Q: What is the target, and where does the binder sit?

A: It is a mechanosensitive ion channel domain-containing protein from Thiobacillus sp., possibly just one domain of it. The site spans helices, a short strand and an extended loop. The structures and binding changes here are all computed, not measured.

Q: The target sequence is: MNRRLDIEVGVAYGSDPAQVVALLKRVIAATPDVAQHPEPTVLFLRLGASSLDFSVRACTHDFSNWANVRSDLMTRIYAALNEAGIEIPFPQQDLHLRSVSEQAAAMLATPRPTADES

The 93-residue minibinder, our first baseline, is: SLRARAVAIARQIAYIIAQRNGLVPDGRATVEARVERDHDRPRLRVTVRQRMRGDPDRAPPEYRGNFDVTITVYYYVGRPDPDVDIDVERRPQ

What happens to this binder with p.Arg28Tyr/p.Tyr74Glu?

A: Predicted binding is weaker. In the baseline, loop residue Arg28 hydrogen-bonds to target Asn68, and strand residue Tyr74 to target Arg98. The mutant cannot be placed reliably, so its contacts are unknown and neither substitution can be singled out.

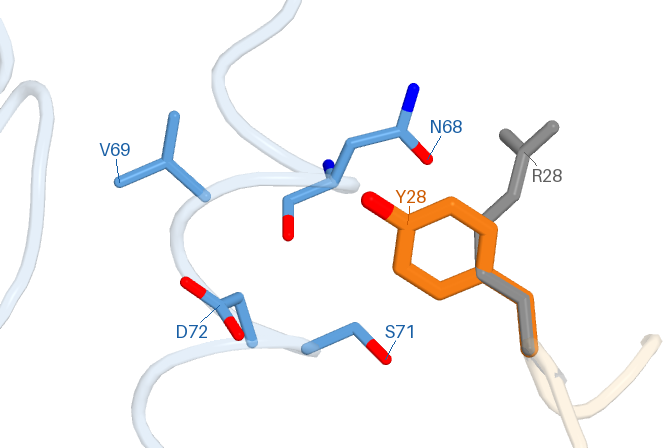
The p.Arg28Tyr substitution overlaid on the earlier pose near target Asn68 and Ser71, with the old side chain gray, the new one orange and target residues blue. Each close-up shows one of several predicted models, with close polar atoms joined by dashes; the text goes by what most predictions agree on, which may be fewer bonds.

Q: What about p.Leu23Phe, in the first strand?

A: It ranks lower. Leu23 rests against target Met107, and its backbone hydrogen-bonds to target Tyr78. A rigid ring may fit poorly there, though the mutant's pose is too uncertain to tell.

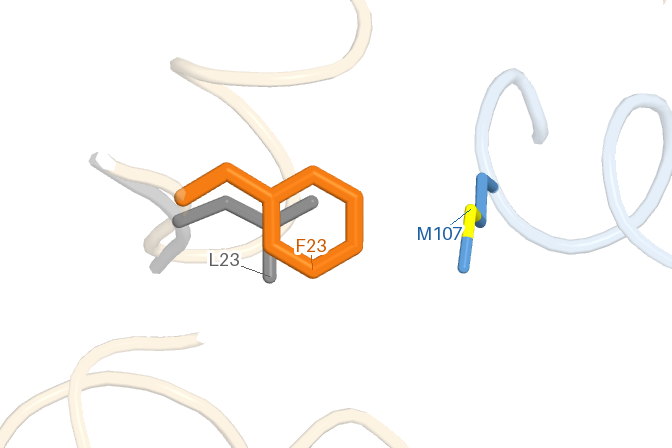
The p.Leu23Phe substitution beside target Met107.

Q: How does p.Tyr74Gln fare?

A: It is predicted to be neutral, so the baseline stays. Glutamine hardly reaches target Arg98, which suggests that tyrosine's hydrogen bond and packing there contribute little.

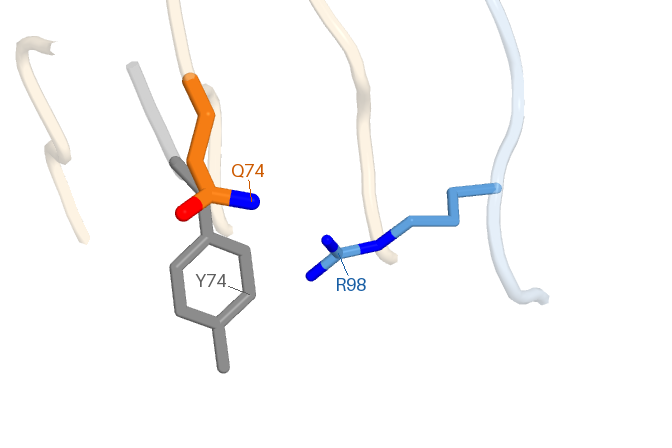
The p.Tyr74Gln substitution with target Arg98.

Q: And p.Gln19Met, on the first helix?

A: This is expected to reduce affinity. The Gln19 side chain hydrogen-bonds to target Asn82 and the backbone of target Ile86 and Ile88. Methionine is similar in size but has no amide to make those bonds, a likely explanation, although no dependable pose emerges.

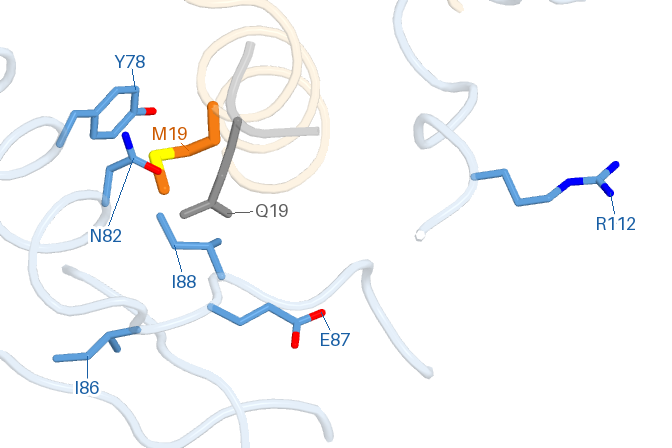
The p.Gln19Met substitution among target Tyr78, Asn82, Ile86 and Ile88.

Q: What does p.Val88Met do in the fifth strand?

A: The mutant is predicted to bind more weakly. Binder Val88 nestles against target Gln103, Ala104 and Met107, while its backbone bonds to target Ser101. The new pose is uncertain, but a compact, branched side chain probably suits this spot better than a long one.

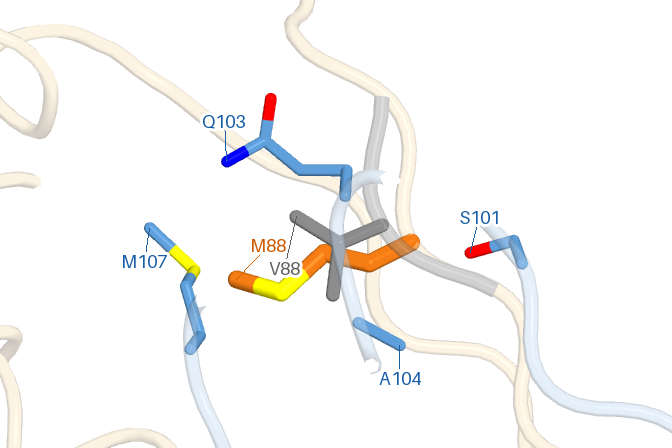
The p.Val88Met substitution near target Ser101, Gln103, Ala104 and Met107.

Q: What comes of p.Ile16His/p.Arg28Tyr?

A: Predicted binding is stronger, and this becomes the baseline. On the first helix, Ile16 only packs against target Ile88, Pro89 and Phe90. His16 still leans on Pro89 and Phe90, and adds hydrogen bonds to the backbone of Ile88 and Phe90. Tyr28 trades arginine's hydrogen bond for packing against target Asn68 and Ser71. Binder Gln12 also gains a bond to the backbone of target Gly10. Satisfying the loop's backbone plausibly helps, but the credit belongs to the pair.

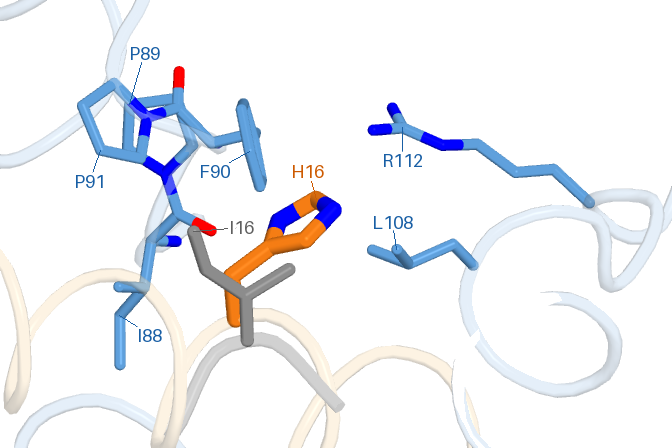
The p.Ile16His substitution beside target Ile88, Pro89 and Phe90.

Q: How about p.Gln12Trp, on the same helix?

A: It is predicted to be deleterious. Gln12 hydrogen-bonds to the backbone of target Gly10 and Pro89. Tryptophan lies against target Val9, Gly10, Ile88 and Pro91 but makes neither bond, and the broader packing apparently does not compensate.

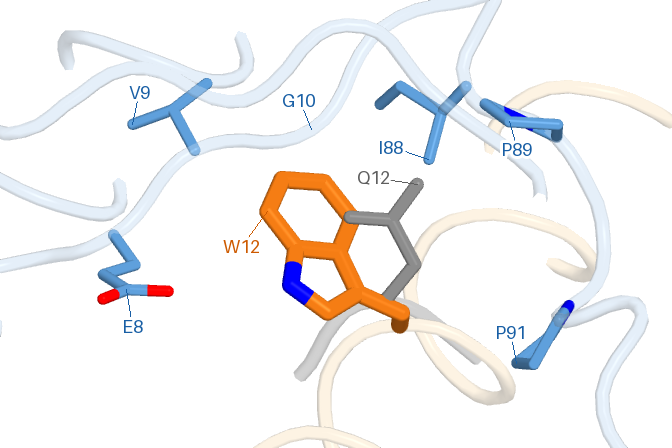
The p.Gln12Trp substitution near target Val9, Gly10, Ile88 and Pro91.

Q: What is the effect of p.Asp83Glu/p.Val84Pro?

A: Predicted binding is much weaker, and the pose is unreliable. In the baseline's fifth strand, Asp83 touches target Arg98, while Val84 packs against target Leu95 and Leu97 and pairs backbone to backbone with target His96 and Arg98. Proline lacks the backbone NH used in such pairing, making it the natural suspect, though Glu83 may contribute.

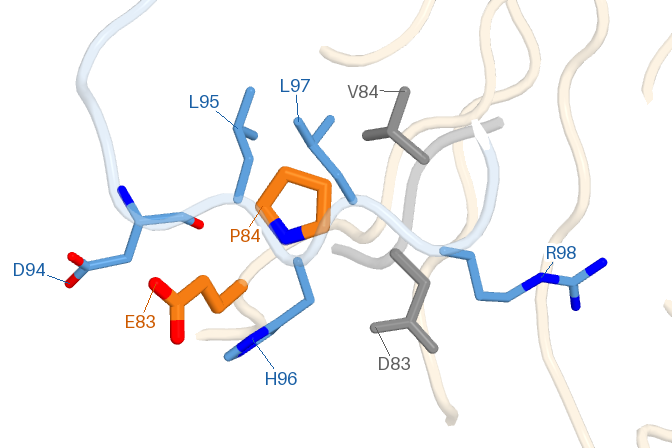
The p.Asp83Glu/p.Val84Pro substitutions overlaid on the earlier pose along target Asp94 to Arg98.

Q: And p.Ala18Trp/p.Asn21Phe, both on the first helix?

A: This mutant ranks far lower. Trp18 keeps alanine's contact with target Tyr78 and also reaches Thr75. Phe21 lies against target Met107 and Thr110, losing asparagine's hydrogen bonds to the Met107 backbone and to Thr110. Binder Phe67 also comes away from Met107. Added bulk, lost bonds or both could be responsible.

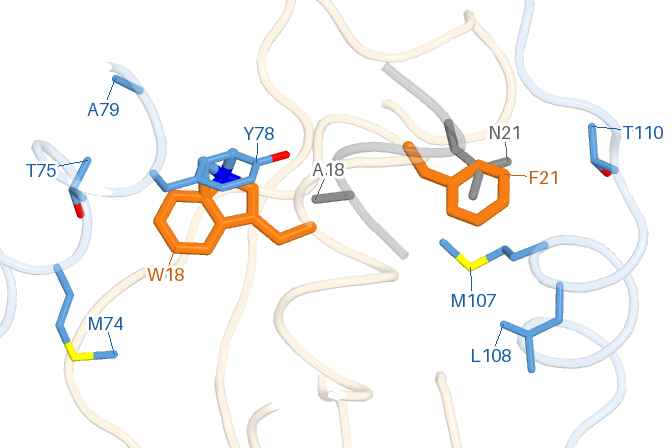
The p.Ala18Trp/p.Asn21Phe substitutions with target Thr75, Tyr78, Met107 and Thr110.

Q: Where does p.Ala18Thr/p.Pro82Thr land?

A: It is expected to reduce affinity sharply. Thr18 stays against target Tyr78 and gains a backbone hydrogen bond to it. In the loop before the fifth strand, Thr82 adds a backbone bond to target Asp94 but gives up proline's packing on target Leu95. Losing that packing and proline's rigidity may matter, but the two substitutions cannot be separated.

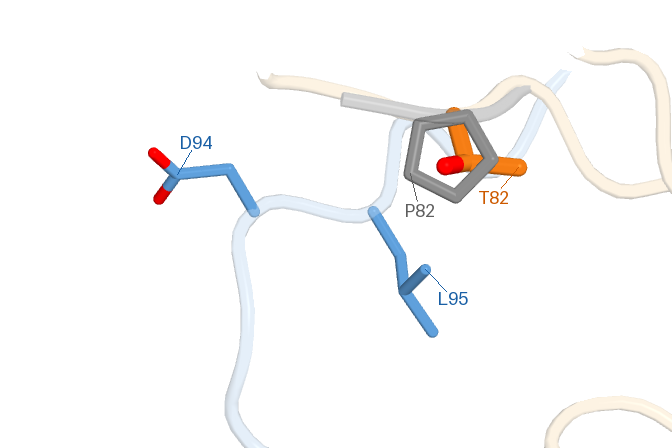
The p.Pro82Thr substitution near target Asp94 and Leu95, with the old binder overlaid on the new pose.

Q: What about p.Val88His?

A: The mutant is predicted to bind far more weakly, and its placement is unresolved. Like methionine, histidine is larger than valine, and it is polar too. Both results are consistent with limited room against target Ala104 and Met107.

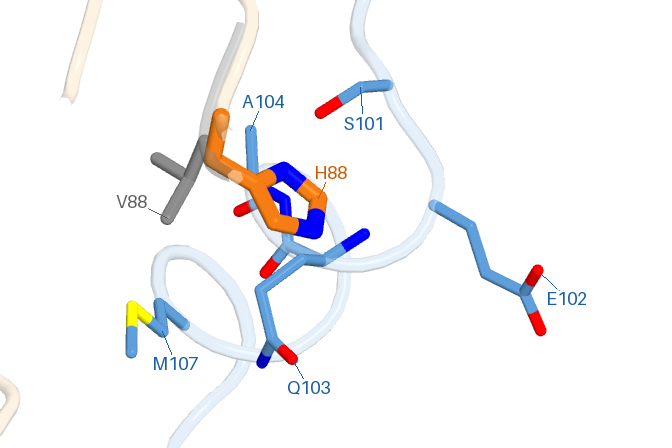
The p.Val88His substitution overlaid on the earlier pose near target Gln103, Ala104 and Met107.

Q: How does p.Tyr74Glu do on this baseline?

A: It is expected to enhance affinity and is carried forward. Tyr74 here merely packs against target Arg98, whereas Glu74 forms a salt bridge with it. Binder Asp83 gains a salt bridge to Arg98 too, Tyr76 gains a hydrogen bond, and Arg43 no longer sits near that like charge. Since glutamine makes no difference on the starting design, the negative charge probably matters. Glu74 and Tyr28 rank lower together on that design, so context counts, here the presence of His16.

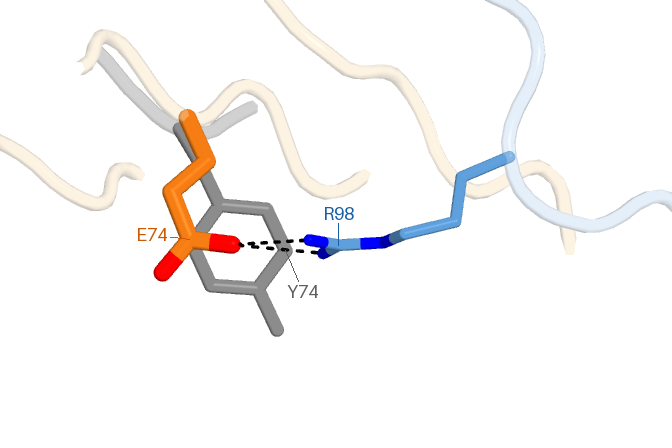
The p.Tyr74Glu substitution with target Arg98.

Q: What happens with p.Gln12Arg?

A: Predicted binding is weaker. Arginine reaches out to hydrogen-bond with target Ser51 and form a salt bridge with target Asp53, abandoning glutamine's bonds to the Gly10 and Pro89 backbone. Those seem to be worth more than the new charge pair.

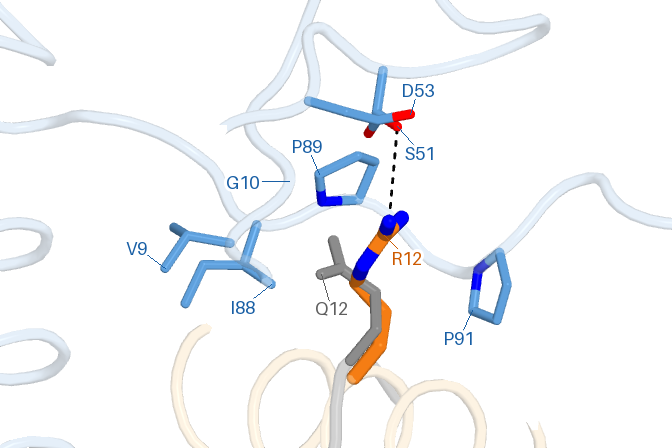
The p.Gln12Arg substitution with target Gly10, Ser51, Asp53 and Pro89.

Q: And p.Gln12His?

A: It is predicted to be strongly deleterious. Histidine keeps the bond to target Gly10 but loses the one to Pro89, along with the packing on Pro91. Binder Pro25 and Ala29 also lose contact with target Thr75 and Ser71. The ring may be unable to span the gap that glutamine bridges.

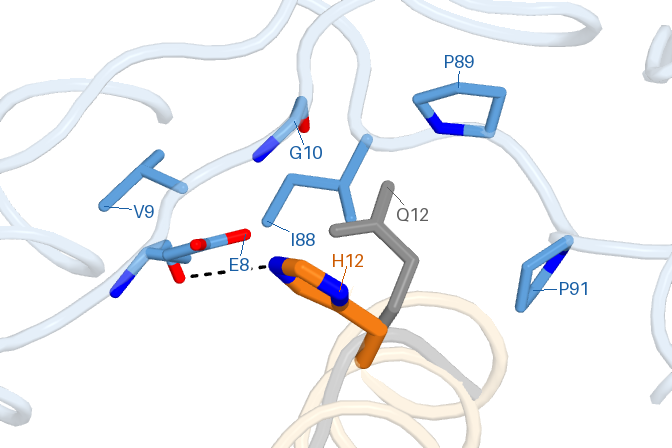
The p.Gln12His substitution near target Gly10, Pro89 and Pro91.

Q: What does p.Val24Asn do in the first strand?

A: Predicted binding is essentially unchanged, and the baseline stays. Valine and asparagine both only graze target Tyr78, so this position seems peripheral.

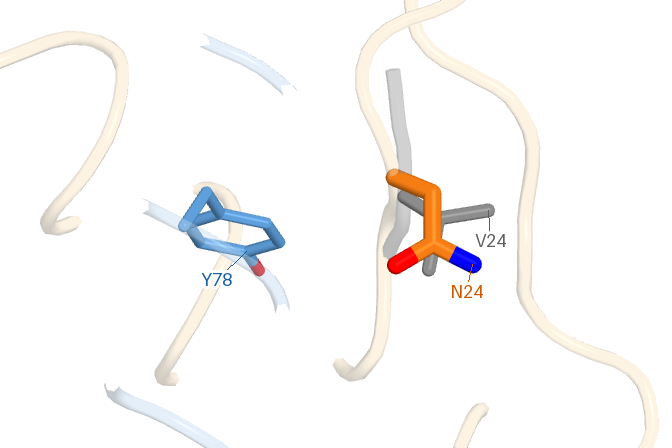
The p.Val24Asn substitution near target Tyr78.

Q: How about p.Tyr15Phe, on the first helix?

A: The mutant is predicted to bind more tightly and becomes the baseline. Both rings pack against target Met74, Tyr78 and Ile88, so the contacts alone do not explain the gain. Tyrosine's hydroxyl makes no hydrogen bond to the target, and removing it may suit this hydrophobic patch.

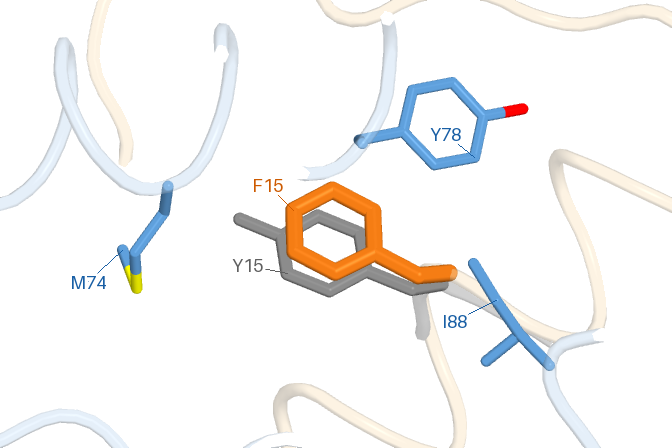
The p.Tyr15Phe substitution among target Met74, Tyr78 and Ile88.

Q: What is the outcome of p.Gln19Leu?

A: Predicted binding is much weaker. Leucine still packs against target Tyr78, Glu87 and Ile88, but all of glutamine's hydrogen bonds disappear, as does binder Gln12's bond to target Gly10. Together with the methionine result, this suggests that position 19 needs its amide.

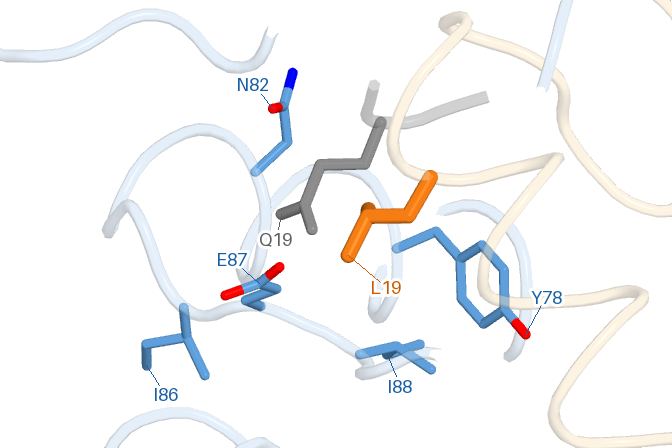
The p.Gln19Leu substitution among target Tyr78, Asn82, Ile86 and Ile88.

Q: What does p.Gln12Arg do with Phe15 in place?

A: It again ranks lower. This time arginine keeps the bond to the backbone of target Pro89 but loses the one to Gly10, and binder Phe15 slips off target Ile88. Only glutamine, among the residues tried, holds both backbone sites, which may be its advantage.

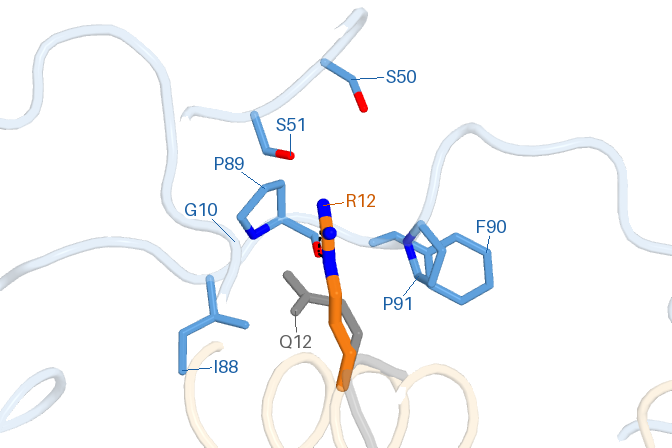
The p.Gln12Arg substitution near target Gly10, Pro89 and Pro91.

Q: And p.Gln12Arg/p.Asp87Asn?

A: The pair is expected to reduce affinity. Arg12 turns toward target Ser51 and Asp53, leaving both backbone sites. In the fifth strand, Asn87 packs against target Ser101, which aspartate only brushes. Arg12 alone also ranks lower, so it probably accounts for the loss, and Asn87 does not rescue it.

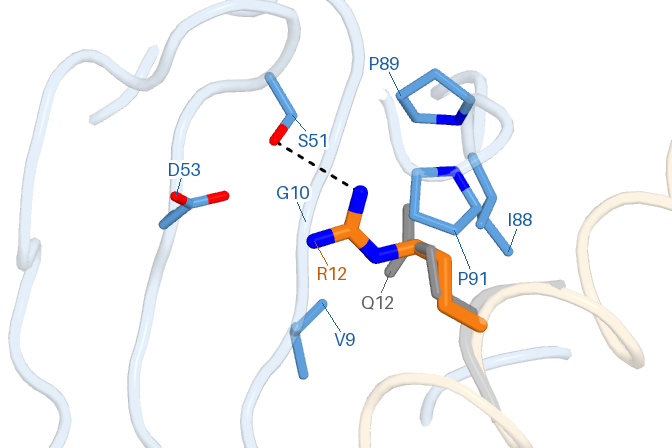
The p.Gln12Arg substitution with target Gly10, Ser51, Asp53 and Pro89.

Q: Which design is best overall?

A: The one carrying p.Tyr15Phe/p.Ile16His/p.Arg28Tyr/p.Tyr74Glu. It ranks far higher than the starting design, with a confidently predicted interface. Its sequence is: SLRARAVAIARQIAFHIAQRNGLVPDGYATVEARVERDHDRPRLRVTVRQRMRGDPDRAPPEYRGNFDVTITVEYYVGRPDPDVDIDVERRPQ

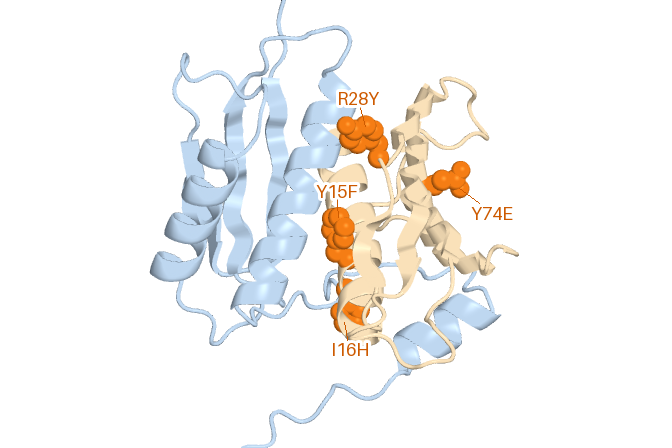
The whole final complex, with the target pale blue, the binder pale orange and the side chains that differ from the start as orange spheres.

Q: What does this target want from a binder?

A: The predictions favor a first helix that combines hydrogen bonding with well-placed hydrophobic packing. Binder Gln12 bridges the backbone of target Gly10 and Pro89, and Gln19 engages target Asn82 and the backbone of Ile86 and Ile88. Between them, Phe15 presents a nonpolar ring to target Met74, Tyr78 and Ile88. His16 bonds to the same target loop, though its benefit is seen only together with Tyr28.

They also favor a fifth strand that pairs with the target backbone from His96 to Ser101, a compact valine at binder position 88, and acidic side chains around target Arg98, notably Glu74.

By these predictions, avoid replacing Gln12 or Gln19 and enlarging Leu23 or Val88. On weaker evidence from paired substitutions, also avoid proline at binder position 84 and changes to Ala18, Asn21 or Pro82. Extra packing or a new salt bridge is not expected to pay when it costs hydrogen bonds to the target's backbone.